# Designing a minibinder for a Colletotrichum ToxB-like protein

The target is a ToxB-like N-terminal ascomycota domain-containing protein from the fungus Colletotrichum, possibly just one domain of it. Its binding site lies mostly on beta strands.

Target sequence: MKITAAIYLITGYISLAAAAGCQAELLNINQAVVGTGCVQMNYYANIYDSTRRAGYTVNANSNCGLSFGNIQVIPDGYSLRQAGYC

Starting 66-residue minibinder: FSPLKDVAMLRGMLDHYVQNGRPPALEQNIRQFYDGFMDALDDVPDSPDVREARAQAREILRELDQ

Structure prediction before any mutation:
Amino acid sequence: MKITAAIYLITGYISLAAAAGCQAELLNINQAVVGTGCVQMNYYANIYDSTRRAGYTVNANSNCGLSFGNIQVIPDGYSLRQAGYC
Amino acid sequence: FSPLKDVAMLRGMLDHYVQNGRPPALEQNIRQFYDGFMDALDDVPDSPDVREARAQAREILRELDQ
């Protein structure tokens, strides 16, 4: 009997009392992580995708809802996933 | 690929970080962006723009660490 498990390494979370951030993962069409970034809640950050050699602006709300910033072209199939807090 | 454009974005992130009292979340974002950007530079042919972008990115990280 073979047990096959896909184990995703969730990067560690460091919670600081003064600043709360959402650890964001930028996913391509195949659901592979191509970039990561800490996005301060109710603010924005830029996440770099080394495979496309481009940065993307990402917004976070107070519940770590992530969205792409306006005025940019997002590759087909790209999405955002929260991977904890920072 | 526009490495000087991307490093200009990284410079703007550092400036914003300083202007807003050096929040830890922005510091972590700068480091993560830097790591991805430097990976991208390692995959392209050397050029004057690539060398300049690498130098500026390294200086930005030195400033961050101060």

Binder helices 1 and 2 initially cover a surface that includes target C38, Y43, N46, Y48 and R53. All structures and binding effects here are inferred by computation, not observed. Each round alters the best design so far, and its substitutions are dropped unless described as kept.

## Round 1: D6W+A25K

Q: Would D6W+A25K be a step backward for this binder?

A: Yes, predicted binding worsens greatly. In helix 1, D6 hydrogen-bonds to target Y48, while A25 in helix 2 touches target Q40. The variant has no reliable placement. Either larger side chain could crowd the interface.

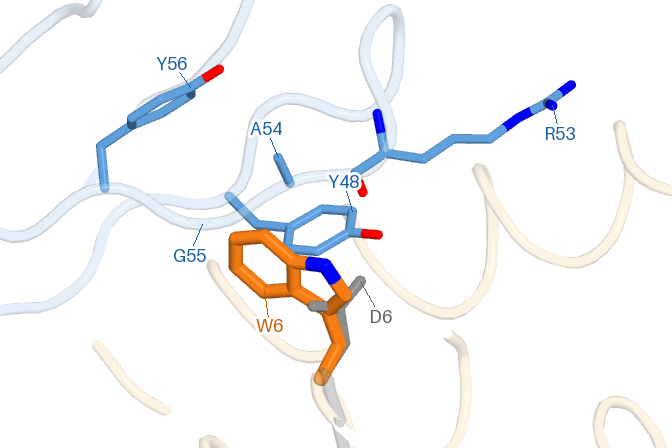
D6W overlaid on the earlier pose near target Y48 and R53, with the old side chain gray, the new one orange and target residues blue. Only one of the repeated predictions is pictured each time, with dashes for its possible hydrogen bonds; the text goes by what most predictions agree on, which may be fewer bonds.

## Round 2: Q32K+F33L

Q: Give a verdict on Q32K+F33L: tighter, looser, or same binding?

A: Much looser, by prediction. In helix 2, Q32 hydrogen-bonds to target Q23 and the C38 backbone, and F33 rests against target N46 and Y48. No convincing complex emerges, perhaps because lysine's side chain cannot accept hydrogen bonds or because leucine lacks the flat ring.

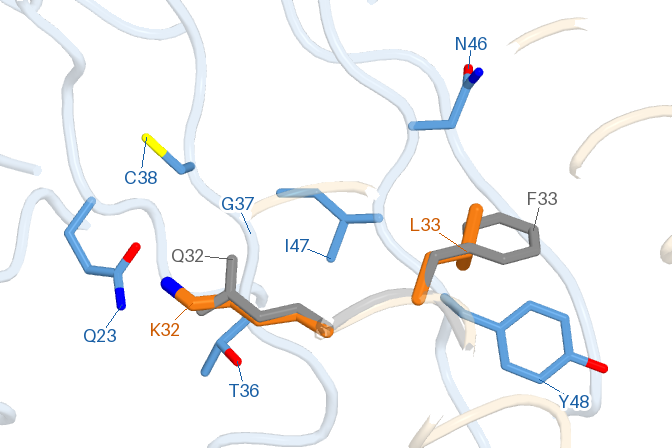
Q32K+F33L overlaid on the earlier pose near target Q23, C38 and Y48.

## Round 3: D6Q+H16R+Q28R+N29D

Q: For the D6Q+H16R+Q28R+N29D variant, in which direction, if any, does binding move?

A: Downward: modelled binding deteriorates sharply. The original residues contact target Y48, Y43, C38 and N46, respectively, and the variant's position is uncertain. Aspartate may be unable to replace N29's hydrogen bond to the target N46 backbone, but no substitution is isolated.

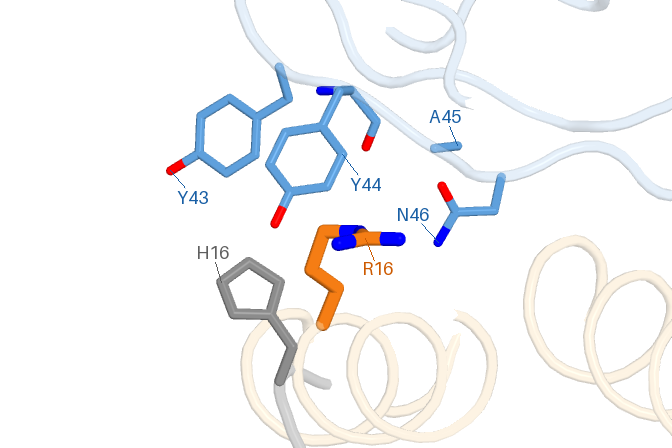
H16R beside target Y43 and Y44.

## Round 4: N29Q+Q32L

Q: What happens to binding when the binder carries N29Q+Q32L?

A: It is expected to deteriorate greatly. N29 and Q32 both hydrogen-bond to the target backbone, and the variant finds no dependable fit. Glutamine's extra length may misplace the amide at 29, while leucine's side chain at 32 cannot hydrogen-bond.

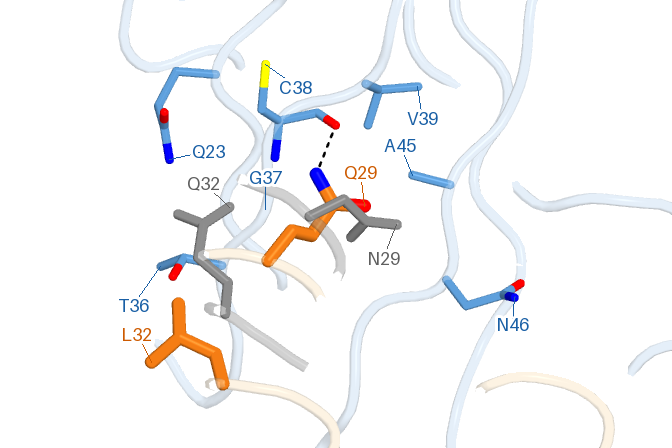
N29Q+Q32L near target C38, A45 and N46.

## Round 5: L26M

Q: Would L26M be a step backward?

A: No, a large predicted step forward. Both side chains lean from helix 2 against target Y43. Elsewhere, M9 reaches target G55, A25 shifts from target Q40 to C38, and N29 hydrogen-bonds to the target C38 backbone. H16 loses its packing against target Y43, and Q28 leaves target C38. Flexible, unbranched methionine may let the helices settle better. L26M is kept.

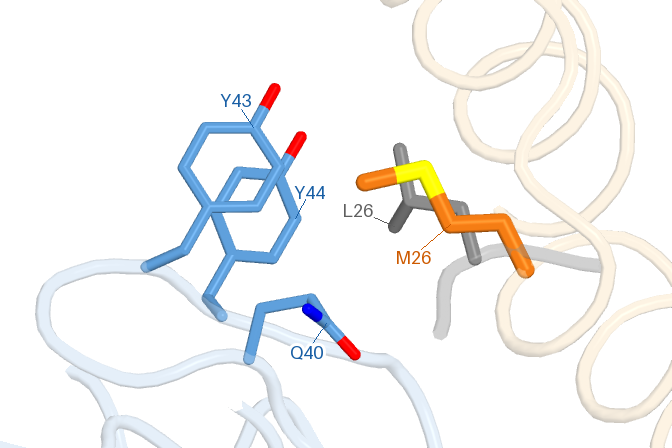
L26M beside target Q40, Y43 and Y44.

## Round 6: F1D+M9V+F33R+V44Y

Q: Is binding with F1D+M9V+F33R+V44Y tighter, looser, or the same?

A: Far looser, in the model. Loop residues F1 and V44 touch target R53, while M9 and F33 cover target N46 and G55. The variant cannot be placed reliably. Burying arginine's charge or shortening M9 could disrupt this packing.

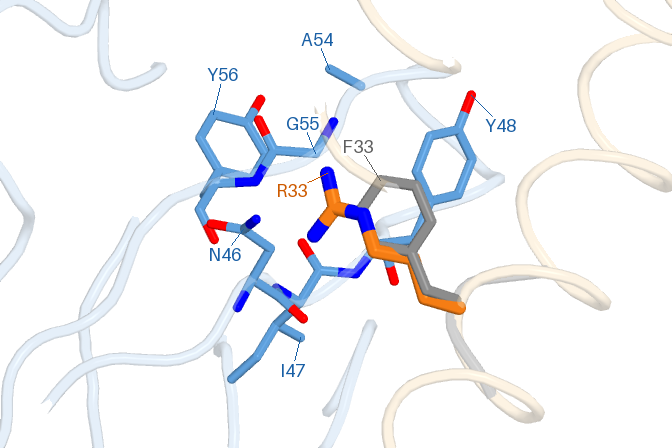
F33R overlaid on the earlier pose near target N46, Y48 and G55.

## Round 7: F33L+F37M

Q: For F33L+F37M, indicate the direction of any change in binding.

A: Steeply downward, by prediction. Both helix 2 phenylalanines press against target Y48, and without them no trustworthy arrangement appears. Aromatic rings may suit this tyrosine better than aliphatic chains, although neither this round nor round 2 isolates F33L.

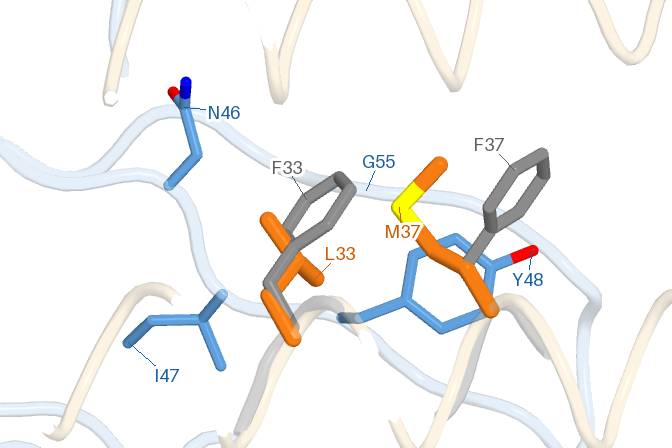
F33L+F37M overlaid on the earlier pose near target N46 and Y48.

## Round 8: F1L+A25L+Q32E+V44N

Q: What happens to binding with F1L+A25L+Q32E+V44N?

A: Computed binding deteriorates severely. Beforehand, F1 and V44 meet target R53, A25 meets target C38, and Q32 only grazes target T36 and G37. Afterward, the docking is unresolved. Crowding at 25 or poorer cover for the target arginine might contribute.

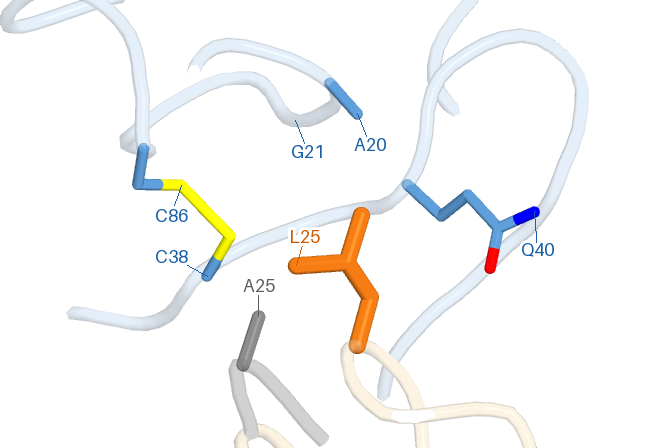
A25L near target A20, C38 and Q40.

## Round 9: M9A+A25G+M26K+N29P

Q: Would M9A+A25G+M26K+N29P set this binder back?

A: Yes, predicted binding is far worse. The substitutions remove side chains that meet target N46, C38 and Y43, leaving no credible complex. Glycine at 25 and proline at 29 may also destabilize helix 2.

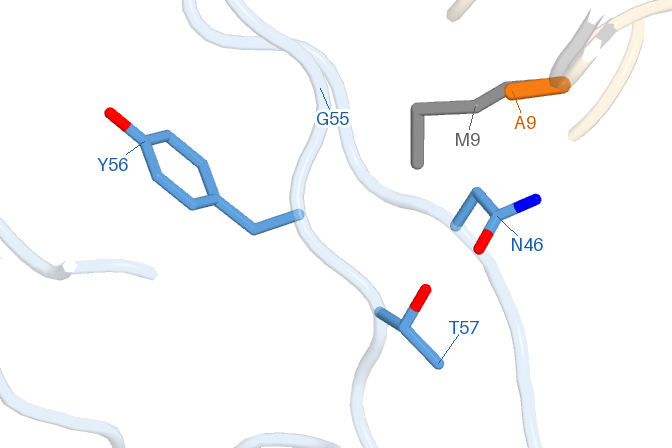
M9A overlaid on the earlier pose near target N46, G55 and Y56.

## Round 10: A25P+D65N

Q: Give a verdict on A25P+D65N: tighter, looser, or same?

A: Tighter, by prediction. Where A25 touches target C38, P25 meets target A20, G21 and Q40. Q28 regains target C38, and N29 regains target A45 and its bond to the N46 backbone. M9 loses target G55, and H16 loses target Y44. Proline often suits a helix's beginning and may steady this one. Position 65, in helix 3, makes no lasting target contact either way, but its contribution cannot be excluded. Both substitutions are kept.

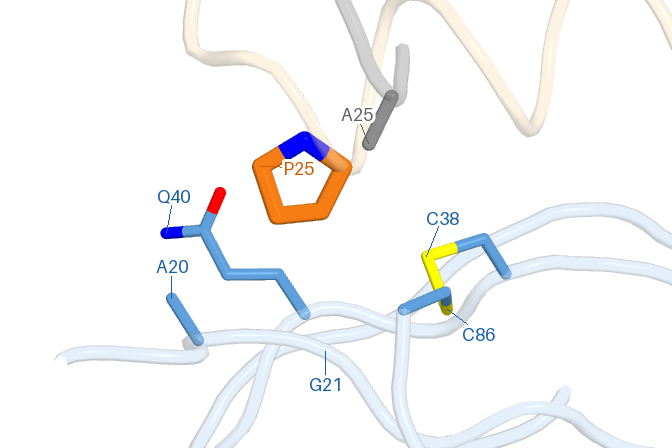
A25P beside target A20, G21 and Q40.

## Round 11: F1E+F33H

Q: For F1E+F33H, which way does binding move, if at all?

A: Downward: modelled binding falls greatly. F1 lies against target R53, and F33 against target N46, I47 and Y48. The variant has no clear placement. Histidine may be too polar here despite its ring, and any attraction between glutamate and target R53 seems insufficient.

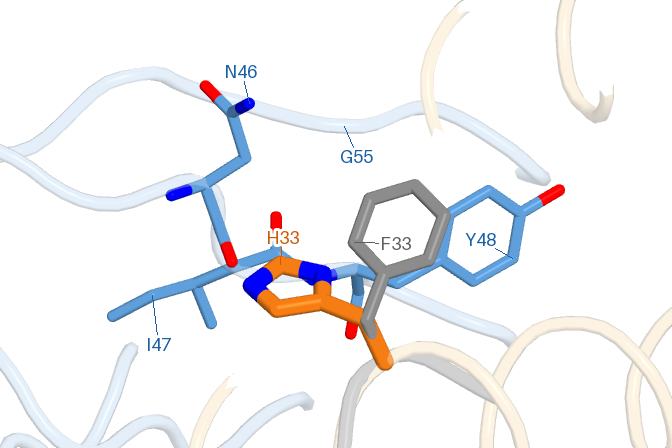
F33H overlaid on the earlier pose near target N46, I47 and Y48.

## Round 12: D6Q+H16R+Q28R+Q32N

Q: What happens to binding when the binder carries D6Q+H16R+Q28R+Q32N?

A: It is predicted to deteriorate sharply. Q6 retains target Y48 and adds a hydrogen bond to the target R53 backbone, while position 16 switches from target Y43 to Y44. However, R28 leaves target C38, N32 merely brushes target T36, and P25 loses target A20, G21 and Q40. Asparagine may be too short to make Q32's hydrogen bonds.

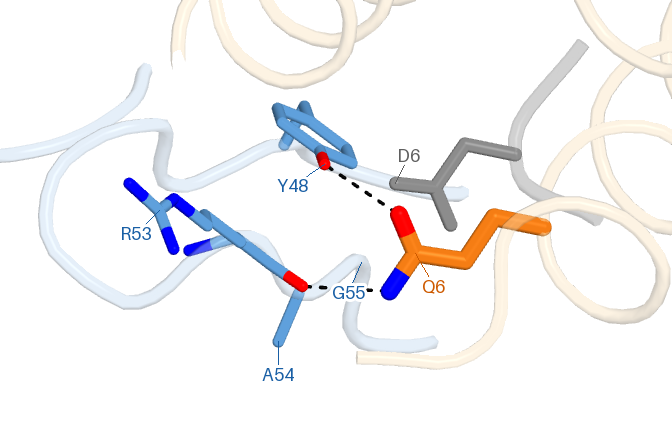
D6Q beside target Y48 and R53.

## Round 13: F1W+P25A+Q32F+A40V

Q: Would F1W+P25A+Q32F+A40V be a step backward?

A: Yes, a large one in the model. W1 adds a hydrogen bond to the target R53 backbone, and V40 preserves alanine's contacts. But A25 touches only target C38, F32 rests on target T36 without glutamine's hydrogen bonds, and N29 trades the target N46 backbone for that of C38. A poorer seat for helix 2 may outweigh the gain.

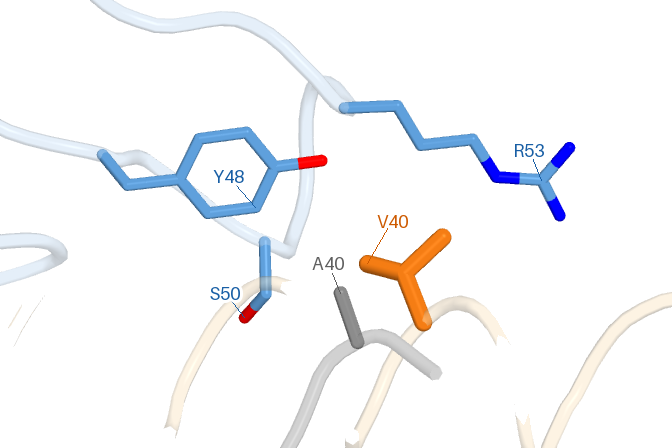
A40V beside target Y48, S50 and R53.

## Round 14: P25L+A40E

Q: Is binding with P25L+A40E tighter, looser, or the same?

A: Much looser, as computed. P25 meets target A20, G21 and Q40, while A40, farther along helix 2, nestles against target Y48, S50 and R53. No dependable complex results. Glutamate may be too large despite the nearby positive charge, and losing proline may also matter.

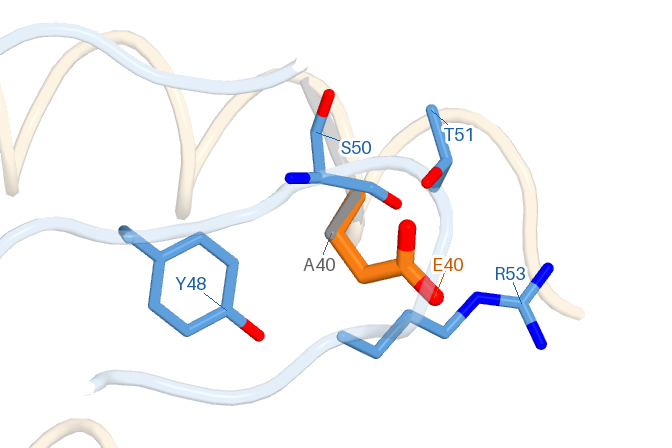
A40E overlaid on the earlier pose near target Y48, S50 and R53.

## Round 15: S2D+K5V+H16R+V18Q

Q: For S2D+K5V+H16R+V18Q, indicate the direction of any change in binding.

A: Upward: predicted binding improves. H16 touches and hydrogen-bonds to target Y43, whereas the longer R16 does so with target Y44. M9 gains target G55 and M26 gains target Q40, while F33 loses target I47. Position 2 in a loop and positions 5 and 18 in helix 1 have no persistent target contacts. Arginine's reach may help, but H16R also appears in rounds 3 and 12, so the accompanying substitutions seem to matter. All four are kept.

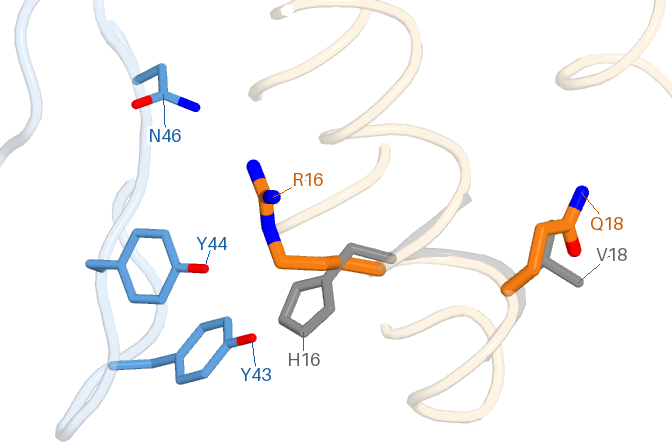
H16R+V18Q shown with target Y43, Y44 and N46.

## Round 16: D6Q+P25I+Q28R+Q32E

Q: What happens to binding with D6Q+P25I+Q28R+Q32E?

A: It is expected to deteriorate greatly. Q6, R28 and E32 form new hydrogen bonds to the target's R53 backbone, Q23 and T36, respectively. Yet I25 retains only target C38, position 32 loses its bonds to target Q23 and C38, and N29 again shifts from target N46 to C38. New hydrogen bonds apparently cannot replace the earlier fit.

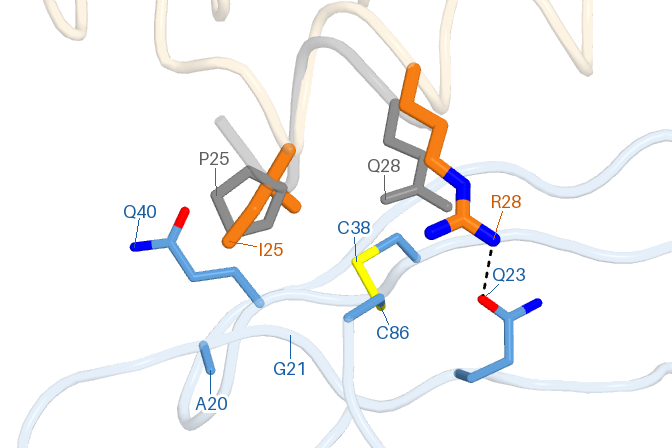
P25I+Q28R near target Q23, C38 and Q40.

## Round 17: D6L+M26H+N29H+G36W

Q: Would D6L+M26H+N29H+G36W set this binder back?

A: Yes, predicted binding worsens greatly. D6 and N29 supply hydrogen bonds, M26 meets target Q40 and Y43, and G36 in helix 2 skims target Y48 and S50. The variant's placement is uncertain. Lost bonds or crowding by tryptophan could be responsible.

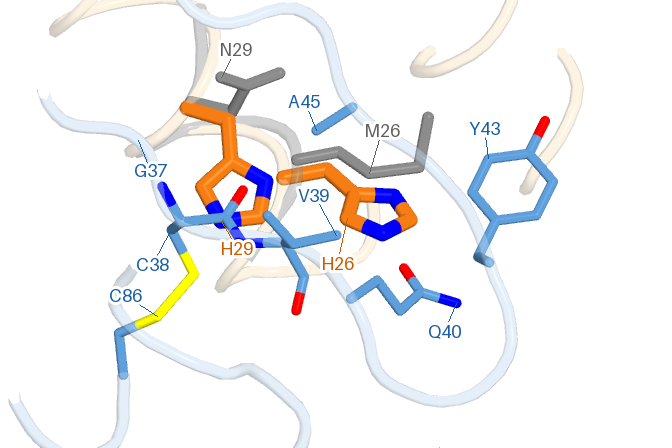
M26H+N29H overlaid on the earlier pose near target C38, Q40 and Y43.

## What this target wants

The best design overall comes from round 15. It carries S2D+K5V+H16R+V18Q+A25P+L26M+D65N, has a confidently modelled interface, and is predicted to bind far better than the start.

Final sequence: FDPLVDVAMLRGMLDRYQQNGRPPPMEQNIRQFYDGFMDALDDVPDSPDVREARAQAREILRELNQ

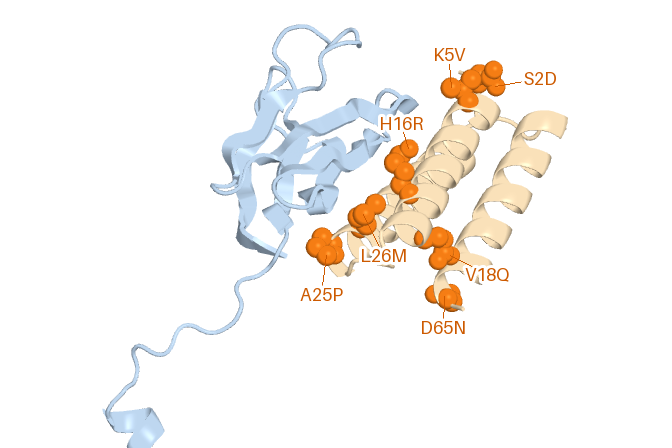
The final complex, with the target pale blue, the binder pale orange and side chains that differ from the start as orange spheres.

The predictions favor flexible methionine at binder position 26 against target Y43, the only substitution tested alone. They also favor designs with proline at 25 beside target A20, G21, C38 and Q40, and arginine at 16 reaching target Y44. The amides of N29 and Q32 appear to anchor helix 2 to the target backbone at N46 and C38.

Around target Y48, the favored arrangement has aromatic F33 and F37, hydrogen-bonding D6 and small residues at 36 and 40. M9 and M13 cover target N46, while hydrophobic F1 and V44 meet target R53.

The predictions discourage replacing those amides or aromatic rings, or adding bulk at binder positions 25, 36 and 40, although all these cautions come from combined substitutions. They favor preserving the fit of helix 2 over adding hydrogen bonds at its expense.